Mutating a nanobody against a secreted Chitinophaga protein

The target is a Chitinophaga protein, or possibly one domain of it, annotated as a substrate of the Por secretion system: MDQWSFILVASQLAGIFSVGEKAYTIRQDGAYANRFEISVAGDKVRGPVILTVLNDQHIPVRIIPFEPSSFASAQKVQLTGLPSGKYIFNFSLTGKAGEKAFEIRQE

The starting binder is a nanobody of 121 residues: QVQLVESGGGSVQAGGSLRLSCAASGVDSSRSMLGWFRQAPGKQREFVAAIILSSGRTYYADSVKGRFTITRDNAKNTMYLQMDSLKPEDTAVYYCNAQNRDYSGLLEDYWGQGTQVTVSS

Backbone model:
């Protein structure tokens, strides 16, 4: 994980994080607990954008790159093939990252 | 339809090298990641390496950084994992992974069937 910057963001599960100069939102779908929507507020996103999903042992289980220009609209992610349980979403904008935990349920 | 076929696994002694290949079809290079995960018996599947297809940016697990190199041959739609300085702890089934987007913006995972790597001490 040599592209990671660490930023401890314990904004206590508020669901909204500030990462560098950008604010973002990760929203879990109310009907499908393995679906998420990611929005980035503000001006054009210009750097690497990567979502890393880590299990409860902090092992990466998904690394999901986004084209920066795609955040002109919300980006959808569906996480199949993962056991139901708690996961940590590390969302990195331009090398700075915030973290939030979610409970994923598979049907 | 995404299809992933791994090859190149085998047995080597510690300190040796292997090169894994993953032939990938149906992958949209503008919106996709290709990667390698591995699973040892009785353990969870763990991340090894990934390459972002649009940018060529690479990522490695700490346990393999400096020893493994992921590359891609654009002309062949083939991803490679060069594994050098192999250790017994690298023994696992290695899986090719693709994360591809459909037209609705949903990301879906695809997996190959795996190739065995065995490193003897």
């Amino acid at each position: 994980m040599d592209q990671w910057s660490f930023i401890l963001v314990a904004s206590q599960l508020a669901g909204i994080f500030s990462v560098g100069e950008k604010a973002y939102t990760i929203r879990q779908d109310g009907a499908y607990a393995n679906r998420f929507e990611i929005s980035v507020a503000g001006d054009k996103v210009r750097g690497p954008v990567i979502l890393t999903v880590l299990n409860d042992q902090h092992i990466p289980v998904r690394i999901i790159p986004f084209e920066p220009s795609s955040f002109a609209s919300a980006q959808k992610v569906q996480l199949t093939g993962l056991p139901s349980g708690k996961y940590i979403f590390n969302f990195s904008l331009t090398g700075k990252a915030g973290e939030k935990a979610f409970e994923i349920r598979q049907e | 339809q995404v299809q992933l076929v791994e090859s190149g696994g085998g047995s080597v002694q510690a300190g040796g090298s292997l090169r894994l290949s993953c032939a990938a079809s149906g992958v949209d290079s503008s919106r996709s990641m290709l990667g390698w995960f591995r699973q040892a018996p009785g353990k969870q599947r763990e991340f090894v390496a990934a390459i972002i297809l649009s940018s060529g940016r690479t990522y490695y697990a700490d346990s393999v950084k400096g020893r493994f190199t992921i590359t891609r041959d654009n002309a062949k739609n083939t991803m490679y994992l060069q594994m050098d300085s192999l250790k017994p702890e690298d023994t696992a089934v290695y899986y090719c992974n693709a994360q591809n987007r459909d037209y609705s913006g949903l990301l879906e995972d695809y997996w190959g069937q795996g190739t065995q790597v065995t490193v003897s001490s």

Residues are numbered sequentially along each chain, without an antibody numbering scheme. All structures and changes in binding described here come from computation, and none has been measured.

The site centers on the target's stretch from P60 to E67, much of it a strand, together with nearby residues such as I50 and K76. It mixes nonpolar side chains, including V61, I63, I64 and P65, with the charges of R62, E67 and K76. The nanobody meets it with all three CDR loops and with framework residues F37, Q44 and F47. Each variant is built from, and compared with, the best design so far, called the template.

The binder with G105->L, in CDR3, is predicted to bind less avidly than the template. G105 only grazes the target's K76, and the leucine variant cannot be placed on the target with confidence. Glycine takes little room and allows unusual backbone angles, so leucine may crowd the site or strain the loop.

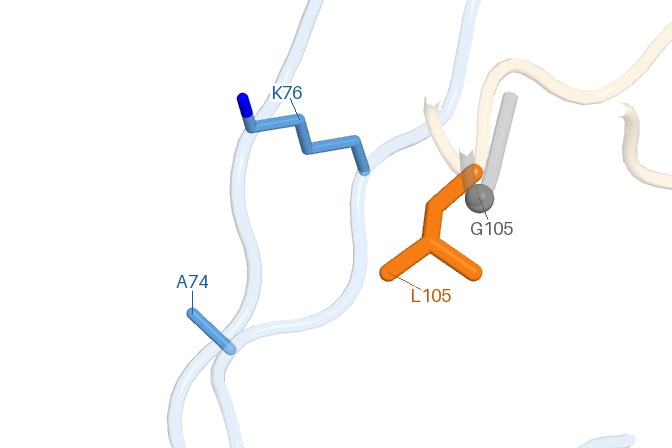
G105->L near the target's A74 and K76, with the old side chain in gray, the new one in orange and target residues in blue. These views use one predicted model apiece and draw its polar contacts as dashes; the text counts only contacts that most of the models share.

R101->W, also in CDR3, makes for a worse binder in the prediction. The arginine lies against the target's F66 and hydrogen bonds to the backbone of K76. With tryptophan, no reliable binding arrangement emerges. A rigid ring system probably cannot reproduce the reach of a flexible chain with a polar tip.

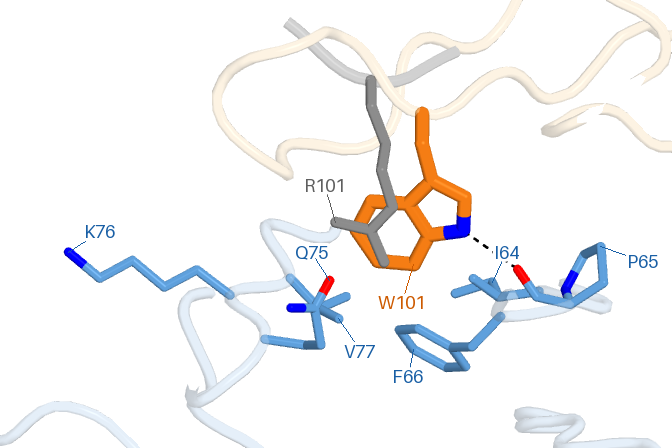
R101->W with the target's I64, P65, F66, Q75, K76 and V77.

For S30->Q, in CDR1, computed binding is about unchanged, and the template stays. The serine only brushes the target's E67, and the longer glutamine finds no lasting partner. This position appears to lie at the margin of the interface.

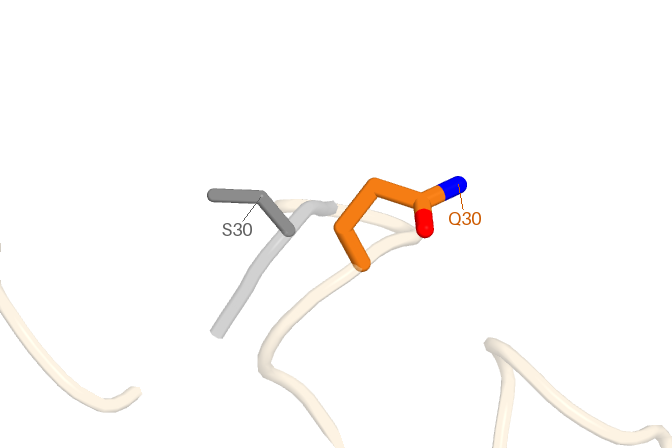
S30->Q, with no target residue close enough to be drawn.

Carrying R101->I, the binder is expected to attach less firmly, and its position on the target becomes uncertain. Isoleucine could in principle pack against the target's F66, but its side chain cannot donate a hydrogen bond to the K76 backbone. Together with the tryptophan result, this suggests that nonpolar bulk is no substitute for arginine here.

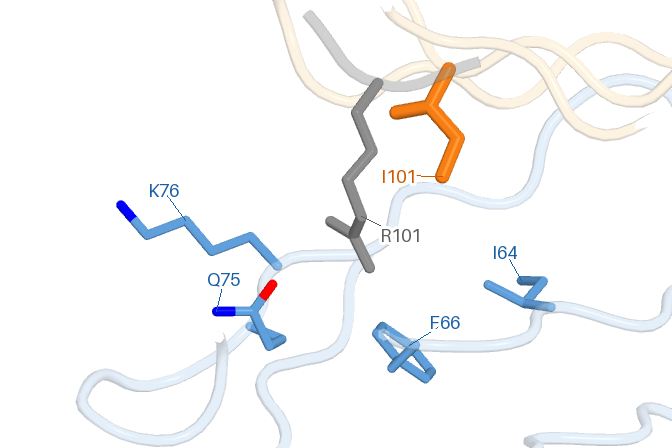
R101->I with the target's I64, F66, Q75 and K76.

D109->G, in CDR3, probably gives a worse binder, according to the modelling. The aspartate rests against the target's R62 and forms a salt bridge with it. Glycine removes both the charge and the side chain, and the variant has no well-defined place on the target. Loss of the charge pair is a likely cause.

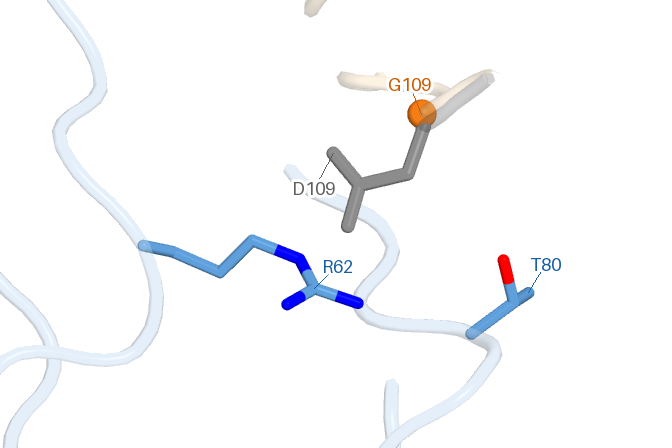
D109->G laid onto the template's pose, with the target's R62 and T80.

If the binder takes on I52->R/D102->G/L106->I, its engagement with the target is predicted to be enhanced, and this variant becomes the template. In CDR2, I52 simply packs against the target's P65, whereas R52 hydrogen bonds to the P65 backbone and forms a salt bridge with E67. In CDR3, L106 contacts only K76, while I106 lies against R35, K76, V77 and Q78. Position 102, also in CDR3, has no persistent contact before or after.

The whole binder shifts as well. Its F37 now reaches the target's R62, and its Q44 packs against V61 and hydrogen bonds to Y87. The new charge pair and the broader packing are both plausible contributors, but the gain cannot be assigned to any one of the three mutations.

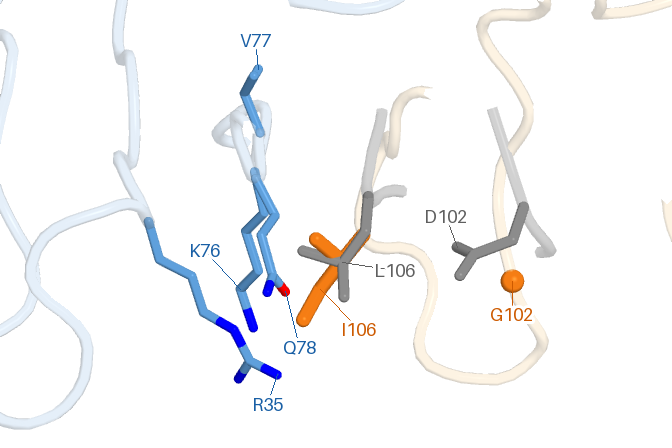
L106->I and D102->G, with the target's R35, K76, V77 and Q78.

The binder with D109->Y is expected to bind less avidly than the new template, in which D109 still forms its salt bridge with the target's R62. The variant cannot be positioned reliably. Tyrosine is large and glycine is tiny, yet both fare worse, which points to the missing negative charge as the common cause.

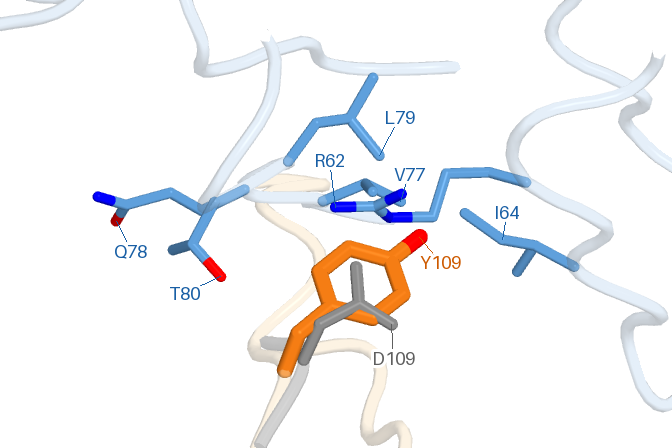
D109->Y laid onto the template's pose, with the target's R62, I64, V77, Q78, L79 and T80.

Y59->T, in CDR2, makes for a weaker predicted binder. The tyrosine packs against the target's I50 and P65, two nonpolar residues well suited to an aromatic ring. Threonine keeps a hydroxyl group but is probably too short to span them, and the modelled complex becomes uncertain.

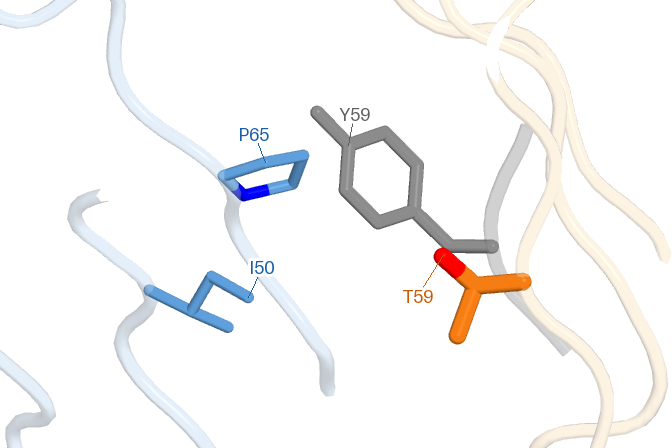
Y59->T with the target's I50 and P65.

With Y103->R, in CDR3, computed binding improves, and the mutation joins the template. Neither tyrosine nor arginine makes a steady contact with the target, and elsewhere the binder's Y59 loses its packing against I50. The contacts do not explain this gain.

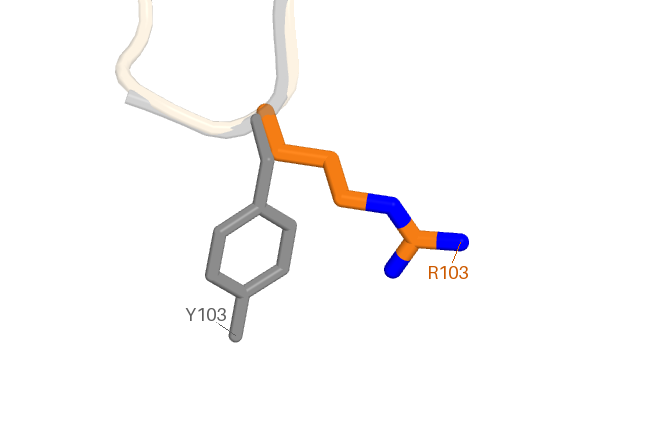
Y103->R, with no target residue near enough to be shown.

Carrying R101->G, the binder is predicted to attach far less firmly. In the current template the arginine hydrogen bonds to the target's Q75, a different partner from those it had at the start. Glycine has no side chain to offer and may also loosen CDR3, and no dependable pose is found. A long hydrogen bond donor seems useful here in either arrangement.

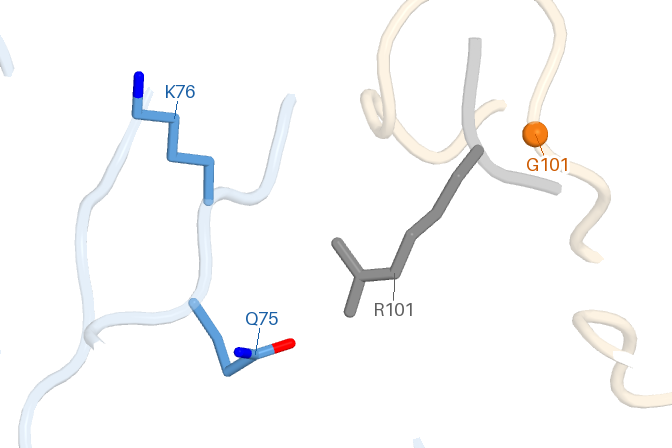
R101->G with the target's Q75 and K76.

M33->A, in CDR1, gives what is predicted to be a far better binder, and the variant becomes the template. Both methionine and alanine pack against the target's P65, so the visible changes lie elsewhere. The binder's R52 now packs against P65 too, S54 regains its hydrogen bond to E67, and Y59 returns to I50. All three belong to CDR2, which suggests that methionine is too bulky and that trimming it lets the neighboring loop settle onto the target.

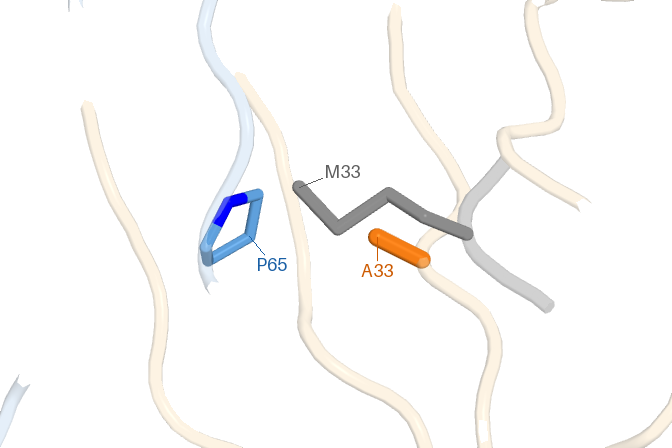
M33->A with the target's P65.

If the binder takes on Y59->G, its modelled engagement is severely impaired. The ring that covers the target's I50 and P65 disappears, and the variant finds no convincing position. As with threonine, the likely reason is that a small residue leaves this nonpolar patch unfilled.

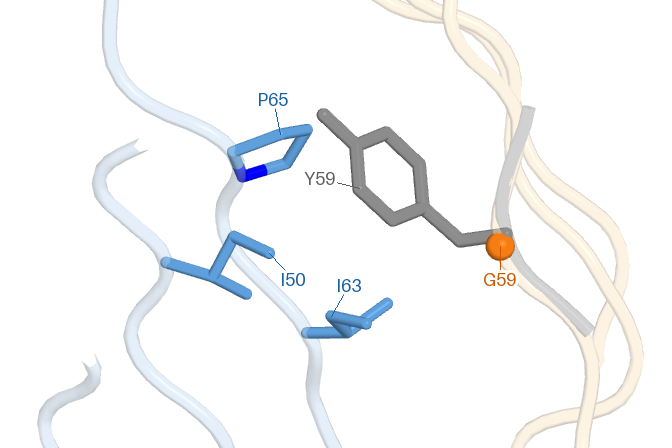
Y59->G laid onto the template's pose, with the target's I50, I63 and P65.

The binder with R52->Y/Q99->Y/R101->T is expected to bind far less avidly than the template. Y52 keeps the arginine's packing against the target's P65, F66 and E67, but loses the salt bridge to E67, and its backbone hydrogen bond partner changes from F66 to E67. In CDR3, Y99 still lies against I64 but lacks the glutamine's hydrogen bond to the I63 backbone. T101 gives up the bond to Q75 and makes no lasting contact.

A new hydrogen bond from the binder's D109 to the target's T80 does not compensate. Much of the packing survives while three polar interactions are lost, which suggests that they matter, although their separate shares are unknown.

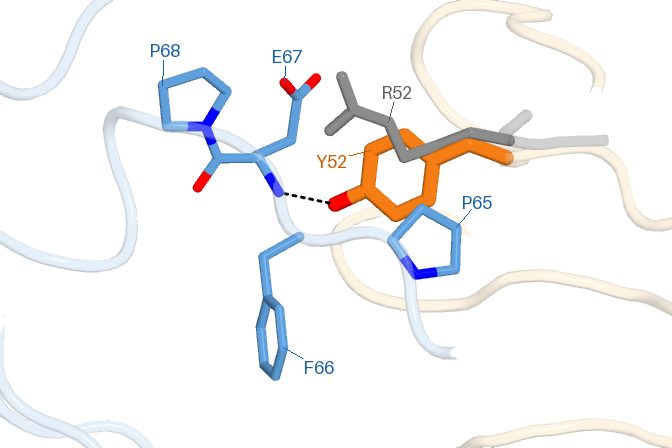
R52->Y with the target's P65, F66, E67 and P68.

I106->G makes for a far worse binder in the prediction. The isoleucine rests on the target's R35, K76, V77 and Q78, and without it the variant cannot be placed reliably. Although three of these residues are polar, their side chains have nonpolar stems that, with V77, can form a surface for a hydrophobic residue. Glycine would leave that surface bare.

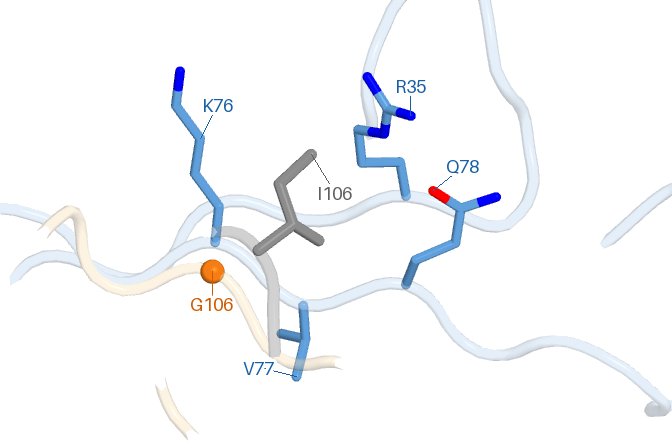
I106->G laid onto the template's pose, with the target's R35, K76, V77 and Q78.

For Y59->H/I106->V/D109->Y, computed binding is greatly weakened, and the pose is uncertain. Histidine offers a smaller, more polar ring to the target's I50 and P65. Valine brings one carbon fewer to the surface around V77, and tyrosine cannot form the salt bridge with R62. D109->Y is already unfavorable alone in an earlier template, so this variant says little about histidine or valine individually.

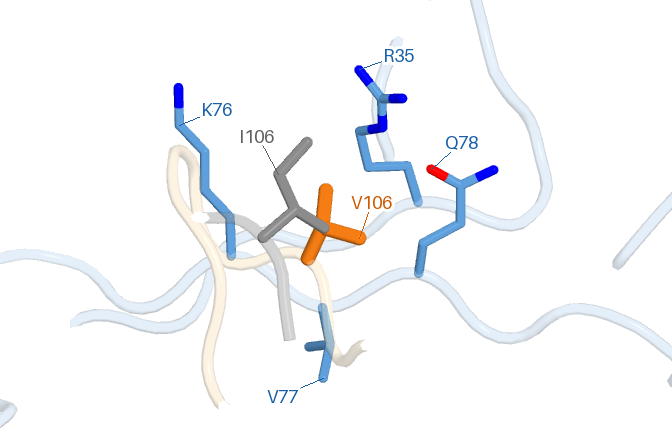
I106->V laid onto the template's pose, with the target's R35, K76, V77 and Q78.

Carrying I106->F, the binder is predicted to attach more firmly, and the mutation is kept. Phenylalanine contacts the same target residues as isoleucine: R35, K76, V77 and Q78. The gain may therefore come from fuller coverage of the same surface. An aromatic face could also interact favorably with the positive charges of arginine and lysine.

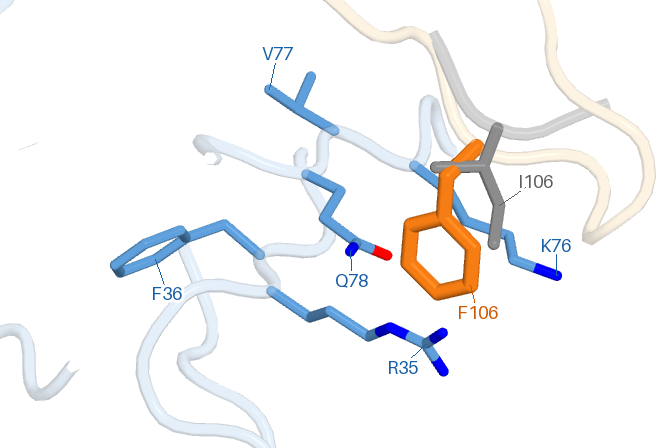
I106->F with the target's R35, F36, K76, V77 and Q78.

This variant is the best design overall. It differs from the start by M33->A/I52->R/D102->G/Y103->R/L106->F, is predicted to bind far better, and has a confidently modelled interface. Its sequence is: QVQLVESGGGSVQAGGSLRLSCAASGVDSSRSALGWFRQAPGKQREFVAAIRLSSGRTYYADSVKGRFTITRDNAKNTMYLQMDSLKPEDTAVYYCNAQNRGRSGFLEDYWGQGTQVTVSS

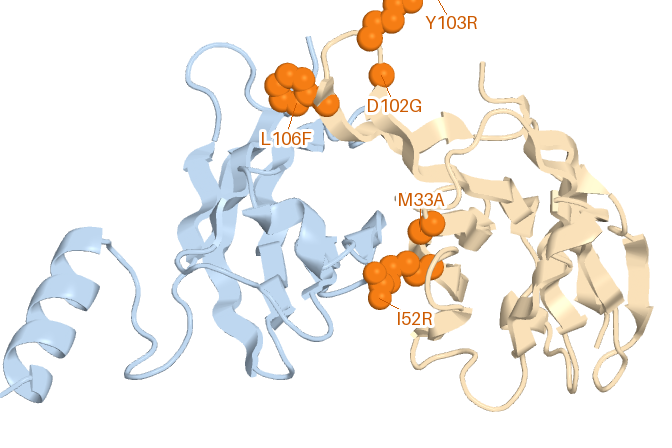
The final complex, with the target in pale blue, the binder in pale orange and the side chains that differ from the start as orange spheres.

For this target, the predictions favor close nonpolar packing combined with a few specific polar bonds. Around the target's P65, they favor a small alanine at binder position 33 and a tyrosine at 59, which finally covers I50, I63 and P65. On the surface formed by R35, K76, V77 and Q78, they favor a large hydrophobic residue at binder position 106, with phenylalanine the best tried. They also favor aspartate at 109 opposite the target's R62 and arginine at 101 reaching Q75. Arginine at 52 pairs with the target's E67, and glutamine at 99 bonds to the I63 backbone, though neither is tested alone. Arginine at 103 is favored for reasons the contacts do not reveal.

Further contacts support the final model without having been varied. The binder's F37, Q44, E46, F47 and W111 line the target from I59 to I63, its L107 forms backbone hydrogen bonds with K76 and Q78, and its R31 and S54 bond to S70 and E67, respectively. Within the binder, the predictions argue against shrinking Y59, removing the side chain at 106, neutralizing D109, replacing R101, or putting bulky residues at 33 and 105.